Shaping a nanobody against a helix-hairpin-helix protein

The target is a helix-hairpin-helix protein from Actinomycetes.

Target sequence: MPPEDSPVPTEYPQSIGRTARRELALNGFTTFDQLTKVTPAELLEIHGVGPKAVRLLTEELTARGQSFAGGQPH

Starting nanobody, numbered sequentially along the chain: EVQLVESGGGVVQPGGSLRLSCAASGSVSSRNLRAWYRQAPGKQRELVALIAATGFISSADSVKGRFTISRVNAKDTVYLQMNSLRPEDTALYYCYMLQDVRGTLIGYWGQGTLVTVSS

Computed backbone of the complex, before any changes:
């Protein structure tokens, strides 16, 4: 049986903006775990994803004990 | 309402090639992500390759260098070129689309096309 069509949730907070959440999803990003595999610079290349969105996502990753790829805790 | 129809599956010998196609019809947004997943018997469905609305491409390590995803937006069609096929690539291959519908991200699935790689 094929999977059923369904809504796909995003983990990212509304504070990063509706456009950023949509564009991240359309580029394959809906979870914080996925963000640990890319750099902030790679995210900034996505139209609609700006420094504010990246800053807010960094704060959330830190709160979760995670970081973007290549990031050092501390 | 979106319908996805896969084609191009079949039986092929190891080292052979196949090209899968997936045509989308219905209310297809101009900005959507397309992907191919596969599921072998007794295994979990896994992402094979995706192509983002922007053209960004990502693929599973197990198929890098062998499989290429591409799309032709004027036809609402995505392709998976599969080269150097191995018995381990045997699976039911599903196409997938993600798009935004009035603020809700909806994922759509095809019915699947079977690829069998055997001598």
């Amino acid at each position: 049986m094929p999977p059923e069509d369904s809504p796909v949730p995003t983990e990212y907070p509304q504070s990063i903006g509706r456009t950023a959440r949509r564009e991240l999803a359309l580029n394959g990003f809906t979870t914080f775990d996925q963000l640990t595999k890319v750099t902030p610079a790679e995210l900034l290349e996505i139209h609609g994803v700006g420094p504010k969105a990246v800053r807010l996502l960094t704060e959330e990753l830190t709160a979760r004990g995670q970081s973007f790829a290549g990031g050092q805790p501390h | 309402e979106v319908q996805l129809v896969e084609s191009g599956g079949g039986v092929v010998q190891p080292g052979g090639s196949l090209r899968l196609s997936c045509a989308a019809s219905g209310s297809v947004s101009s900005r959507n992500l397309r992907a191919w997943y596969r599921q072998a018997p007794g295994k979990q469905r896994e992402l094979v390759a995706l192509i983002a609305a922007t053209g960004f491409i990502s693929s599973a390590d197990s198929v890098k260098g062998r499989f290429t995803i591409s799309r032709v937006n004027a036809k609402d069609t995505v392709y998976l070129q599969m080269n150097s096929l191995r018995p381990e690539d045997t699976a039911l291959y599903y196409c997938y689309m993600l798009q935004d519908v009035r603020g809700t991200l909806i994922g759509y699935w095809g019915q699947g096309t079977l690829v069998t790689v055997s001598s």

All structures and outcomes here are computed rather than measured, so real binding may differ.

Q: What does D100→R/R102→K/G103→P do to the nanobody's CDR3 loop? D100 rests against the target's R22, G103 grazes its R18, and R102 has no consistent partner.

A: The predicted effect is strongly negative, and no reliable binding pose emerges. A positive charge facing R22 may be repelled, and proline may constrain the loop. The starting design remains the parent sequence.

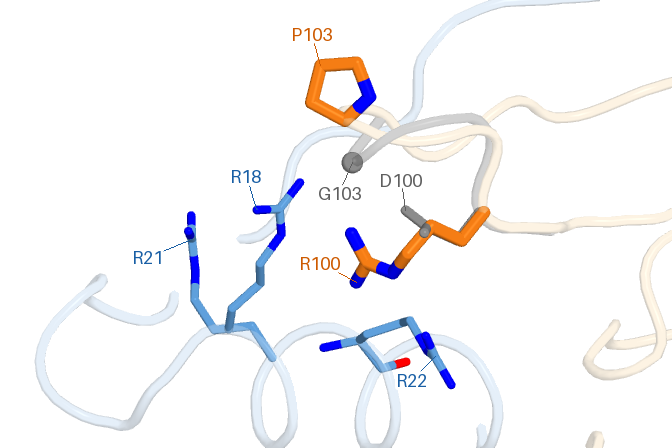
D100→R/G103→P overlaid on the parent's pose near target R18, R21 and R22, with old side chains gray, new ones orange and target residues blue. Only one of the repeated predictions is pictured each time, with dashes for its possible hydrogen bonds; the text follows the consensus of the predictions, so the two can differ.

Q: How does R31→M/N32→A fare in CDR1? R31 forms a salt bridge with the target's E23 but lies near the like-charged R22, while N32 brushes the target's L26.

A: This candidate ranks far lower, with no dependable placement on the target. Methionine cannot replace the polar bond to E23, which may matter, though N32→A could also be responsible.

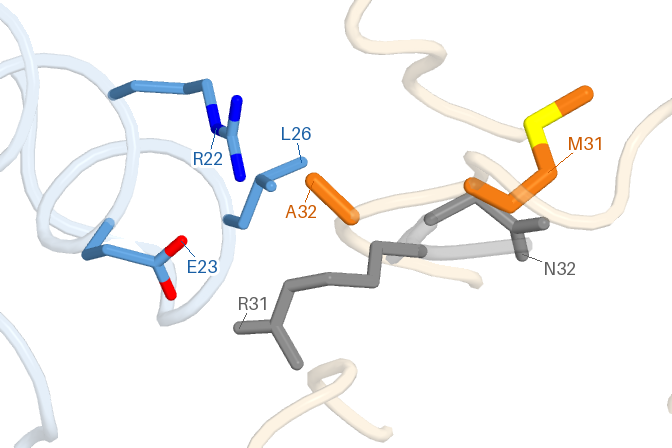
R31→M/N32→A overlaid on the parent's pose beside target R22, E23 and L26.

Q: What about R31→K/T54→N/T104→G? Besides R31's salt bridge, this involves T54 in CDR2, which hydrogen-bonds to the target's N27, and T104 in CDR3, which skims its P7.

A: Computed binding goes down sharply, and the pose is uncertain. Lysine keeps the charge, but asparagine may fit N27 poorly and glycine may loosen CDR3.

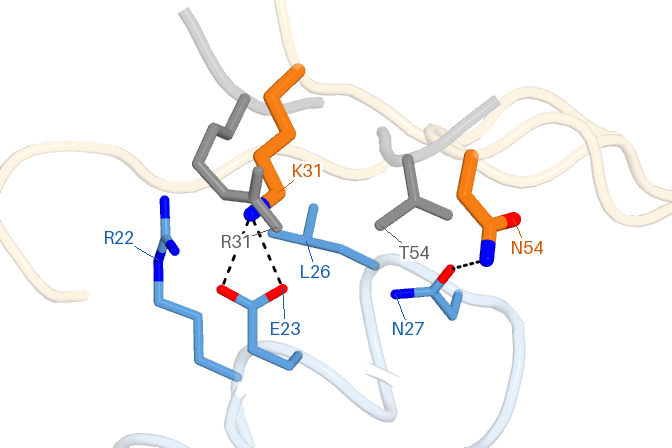
R31→K/T54→N near target R22, E23, L26 and N27.

Q: How does R31→Y/A52→G compare? R31 sits by the target's R22 and E23, and A52 in CDR2 presses on its N27.

A: The pair is predicted to boost binding greatly and becomes the parent sequence. Y31 hydrogen-bonds to the target's E23 and lies against E23 and L26, plausibly keeping a polar link without repelling R22. G52 makes only light contact, while the binder's A53 and T54 gain backbone hydrogen bonds to N27. Removing the methyl group may let CDR2 settle closer, although neither replacement is tested alone.

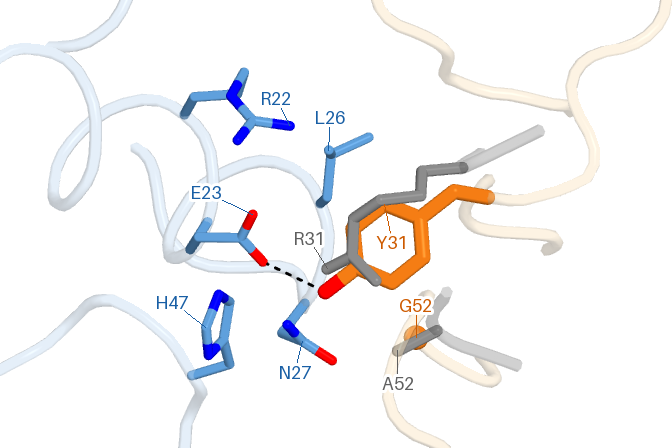
R31→Y/A52→G with target R22, E23, L26 and N27.

Q: What follows from T104→I/L105→Y in CDR3? T104 grazes the target's P7. L105 pairs its backbone with the target's V8 and now leans on R22 and L26.

A: The predicted effect is positive, and both replacements enter the parent sequence. Y105 keeps the backbone bond and covers the target's R22 and A25, while the binder's L98 and D100 lose contact with A25 and R22, respectively. The broad ring may suit this helix surface. I104 still only grazes P7.

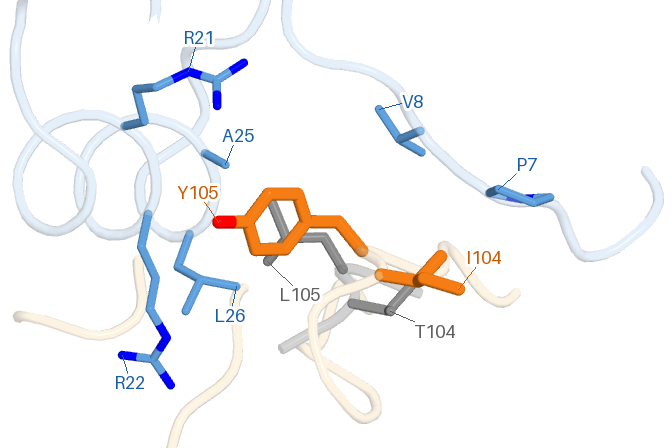
T104→I/L105→Y among target P7, V8, R22, A25 and L26.

Q: Where does S58→H/Y105→L lead? S58 in CDR2 has no regular partner, and Y105 covers the target's R22 and A25.

A: It ranks lower, so the parent stays. H58 finds no partner either. L105 retains the backbone bond but lies on the target's L26, and the binder's L98 and D100 recover their lost contacts. Those may not fully make up for the ring.

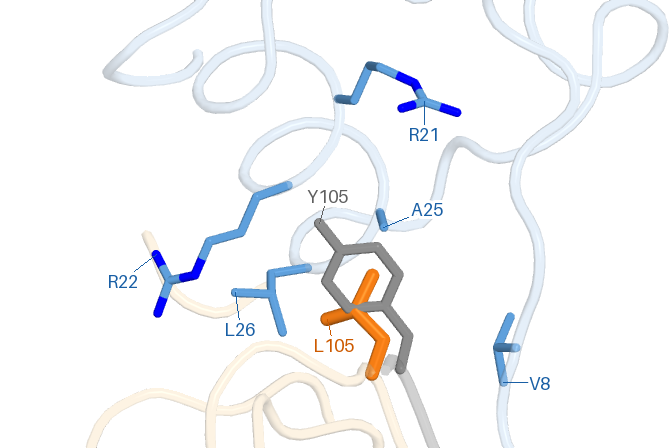
Y105→L near target V8, R22, A25 and L26.

Q: And if Y105→L comes as part of T54→S/F56→R/Y105→L? T54 bonds to and nestles against the target's N27, while F56 in CDR2 spans its N27, F29 and I46.

A: The combination is predicted to be harmless but no better, and the parent is retained. S54 keeps both hydrogen bonds to N27, suggesting that a small hydroxyl side chain is enough. R56 touches only the target's F29, L105 meets A25 and L26, and the binder's A53 loses its bond to N27. The contacts do not explain why these losses cost so little.

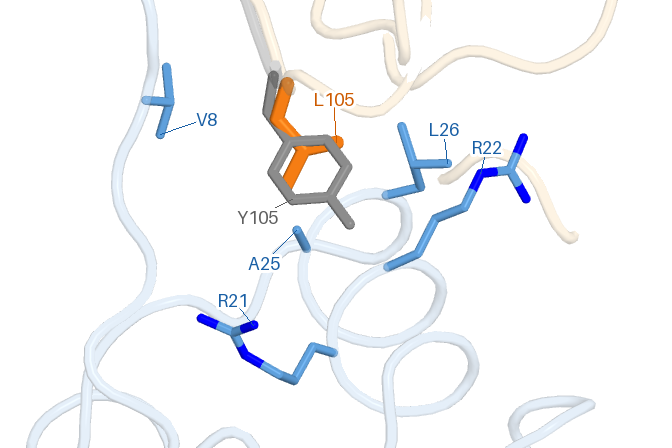
Y105→L with target V8, R22, A25 and L26.

Q: What happens with I106→V/G107→S in CDR3? I106 brushes the target's S6 and P7, and G107 shares a backbone hydrogen bond with S6.

A: Computed binding falls steeply. S107 keeps that bond and adds more to S6, V106 skims S6 alone, and the binder's framework Y94 loses the target's P2. The contacts give no clear cause, but position 107 may need glycine's small size or flexibility.

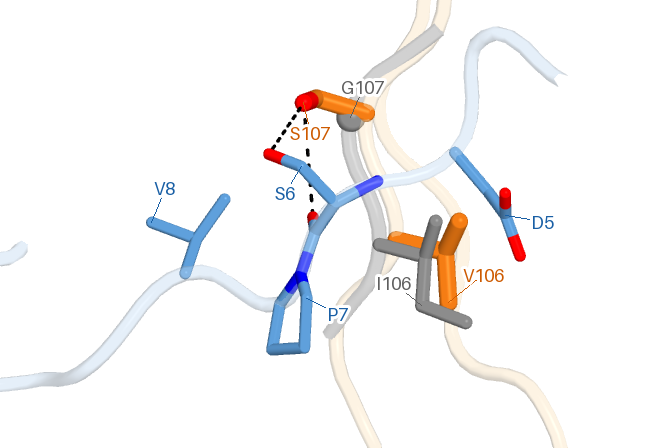
I106→V/G107→S along target D5, S6, P7 and V8.

Q: How does F56→I/Y105→L perform? The two aromatic rings cover the target's N27, F29 and I46, and its R22 and A25, respectively.

A: It ranks far below the parent. I56 keeps the target's N27 and I46 but misses F29, and L105 shifts onto L26. Since arginine at 56 reaches F29 in a tolerated candidate, that reach may matter more than simple hydrophobicity.

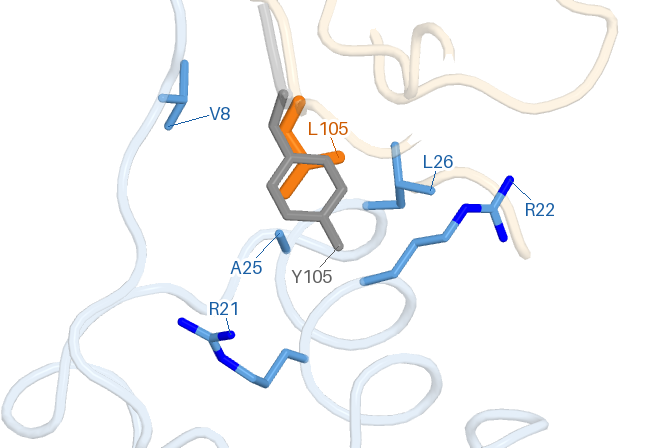
Y105→L beside target V8, R22, A25 and L26.

Q: What is the effect of G107→V/Y108→N? G107 bonds to the backbone of the target's S6, and Y108, also in CDR3, rests on its D5.

A: The pair is predicted to be very harmful. V107 loses the bond and just brushes the target's V8, N108 has no lasting contact, and the binder's framework R45 and Y94 release the target's P3, with Y94 also leaving P2. A branched side chain and a missing ring may together dislodge the target's N-terminal tail.

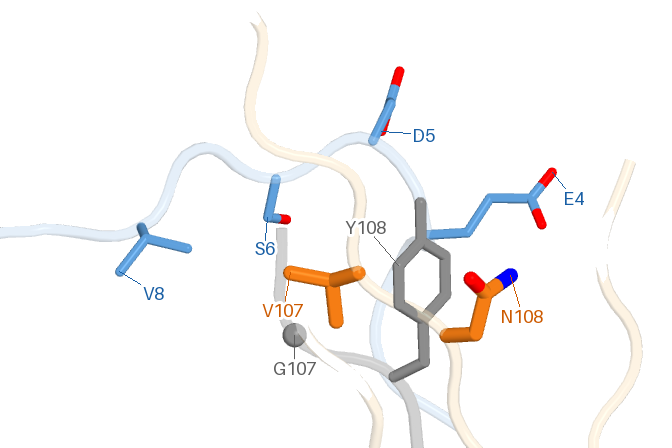
G107→V/Y108→N near target E4, D5, S6 and V8.

Q: What comes of L50→H/F56→S/Y108→H? L50 in CDR2 lightly touches the target's N27 and G28, F56 spans N27, F29 and I46, and Y108 lies on D5.

A: The predicted effect is heavily negative, with no trustworthy pose. Serine is probably too short to reach F29, though either histidine may contribute.

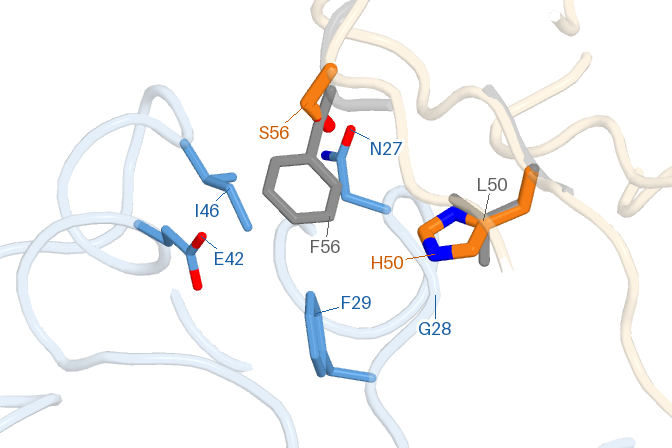
L50→H/F56→S overlaid on the parent's pose near target N27, G28, F29 and I46.

Q: How does Y31→K/G55→S turn out? Y31 lies across the target's R22, E23 and L26 and bonds to E23, while G55 in CDR2 skims N27.

A: Computed binding goes down. K31 forms a salt bridge with E23 but puts positive charge back beside R22, which may favor the neutral ring. S55 still skims N27, and the binder's T54, F56 and L98 lose packing against the target's N27, I46 and L26, respectively.

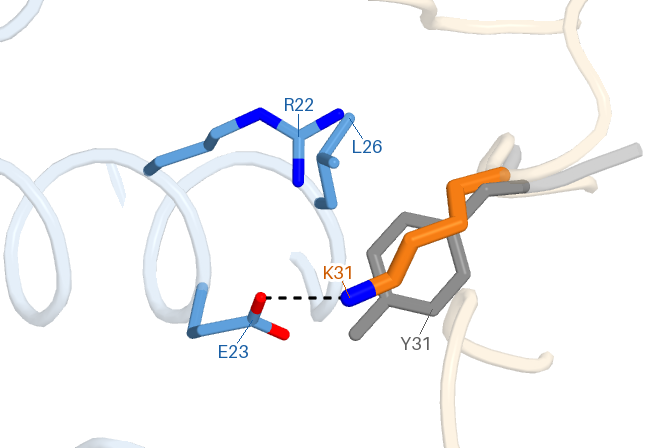
Y31→K facing target R22, E23 and L26.

Q: What does G52→S/T54→N do in CDR2? G52 lightly meets the target's L26 and N27, and T54 hydrogen-bonds to N27.

A: It is predicted to diminish binding greatly. Both new side chains touch N27, but the hydrogen bonds to it from the binder's positions 53 and 54 vanish, and its F56 leaves the target's N27 and F29. The extra bulk may push the loop out of bonding position.

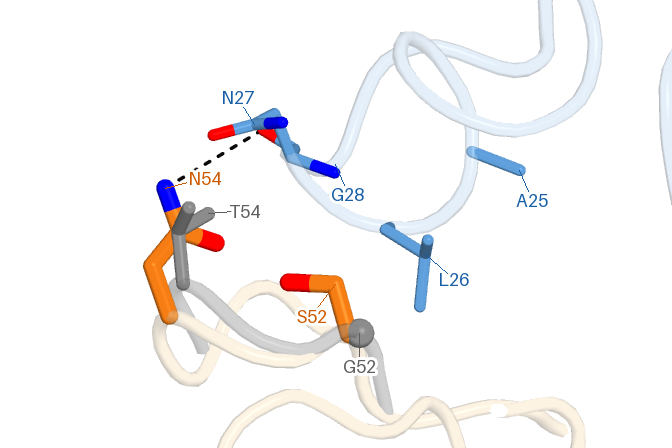
G52→S/T54→N near target L26, N27 and G28, with the parent overlaid on the new pose.

Q: What about T54→V/L98→I/Y105→R? T54 bonds to the target's N27, L98 in CDR3 lies against its V8 and L26, and Y105 covers R22 and A25.

A: The candidate ranks much lower and has no convincing pose. Valine lacks threonine's hydroxyl, isoleucine branches differently from leucine, and arginine brings like charge toward R22. Any of these could be the cause.

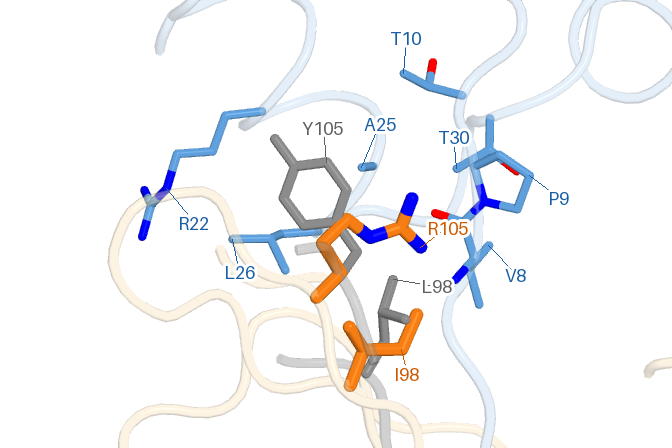
L98→I/Y105→R overlaid on the parent's pose near target V8, R22, A25 and L26.

Q: How does A53→L/Y108→F fare? A53 in CDR2 touches the target's L26 and makes backbone hydrogen bonds to L26 and N27, while Y108 rests on D5.

A: Computed binding drops substantially. Both positions keep their contacts, but the binder's Y31 loses its hold on the target's E23 and L26. The larger leucine may crowd Y31 out, though the loss of Y108's hydroxyl could also count.

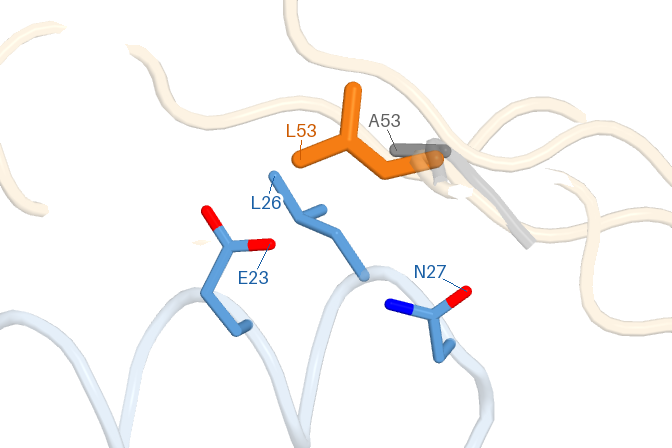
A53→L beside target E23, L26 and N27.

Q: What follows from G52→Y/I106→V? G52 brushes the target's L26 and N27, and I106 its S6 and P7.

A: The predicted effect is strongly negative, leaving no credible pose. There is probably no room for a ring where CDR2 approaches N27.

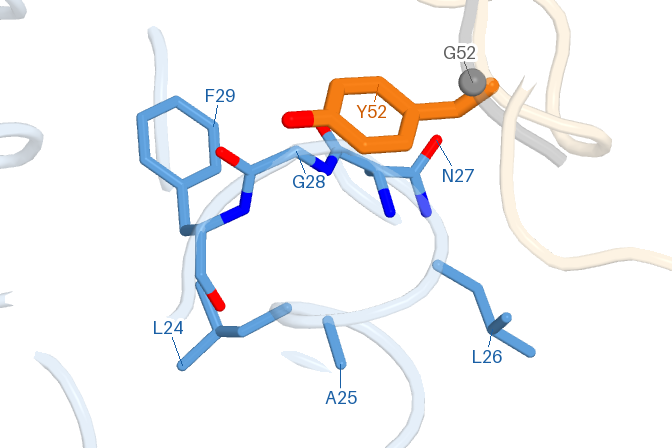
G52→Y overlaid on the parent's pose near target L26, N27, G28 and F29.

Q: Where does L33→Q/S58→H/I106→V lead? L33 in CDR1 sits on the target's L26 and N27, S58 has no partner, and I106 grazes S6 and P7.

A: The trio is predicted to be helpful and becomes the parent sequence. Q33 keeps both contacts and reaches the target's G28, and H58 now meets V38. The binder's Y105 gains L26, while its Y31 loses R22. Glutamine may suit the polar end of the helix, and the wider footprint may help. V106 still grazes S6 and P7, so valine seems tolerable and is less likely to explain the earlier losses.

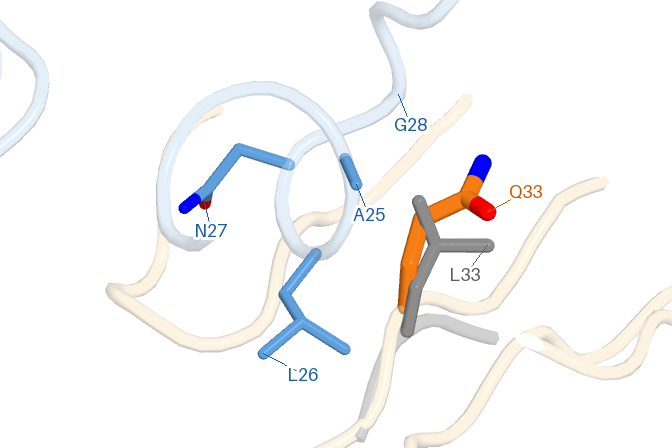
L33→Q with target A25, L26, N27 and G28.

Q: What does G52→S/V106→T do? G52 lightly touches the target's L26 and N27, and V106 its S6 and P7.

A: It ranks far lower, without a reliable pose, and the parent stands. Threonine may contribute, but every candidate that replaces G52 does badly, suggesting that space there is tight.

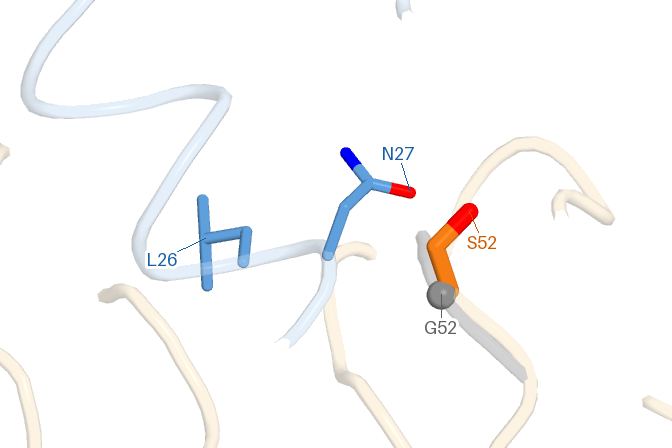
G52→S overlaid on the parent's pose beside target L26 and N27.

The best design overall carries R31→Y/L33→Q/A52→G/S58→H/T104→I/L105→Y/I106→V. It ranks far above the start and has a confidently predicted interface.

Final sequence: EVQLVESGGGVVQPGGSLRLSCAASGSVSSYNQRAWYRQAPGKQRELVALIGATGFIHSADSVKGRFTISRVNAKDTVYLQMNSLRPEDTALYYCYMLQDVRGIYVGYWGQGTLVTVSS

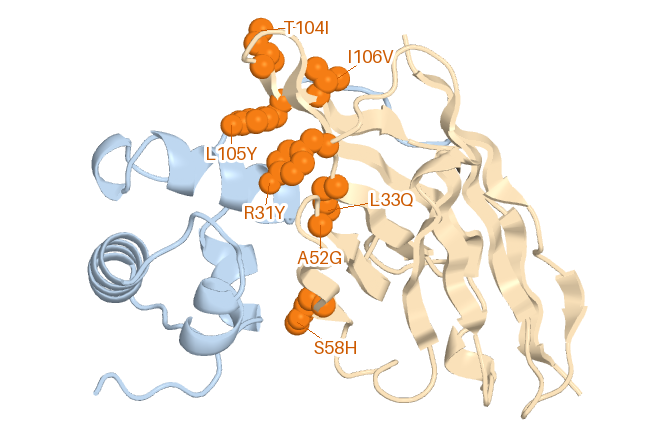
The final complex, with the target pale blue, the nanobody pale orange and side chains that differ from the start shown as orange spheres.

The predictions favor a close fit around the target's L26 and N27: glycine at binder position 52, a small alanine at 53 and a hydroxyl-bearing threonine or serine at 54. Binder position 56 seems to need enough reach for the target's F29, with Q33 and H58 extending the surface to G28 and V38. Along the target's helix, the favored binder residues are a neutral, hydrogen-bonding Y31 at E23, L98 at L26, Y105 at A25 and L26, and an acidic D100, which forms a salt bridge with R22 in the final design.

The target's tail is held by backbone bonds from the binder's Y105, G107 and W109, with packing from Y108 and framework R45 and Y94. Although replacements always come in groups, the predictions argue against positive charge near the target's R22, added bulk at binder positions 52, 53 and 107, and side chains at 54 that lack the hydroxyl.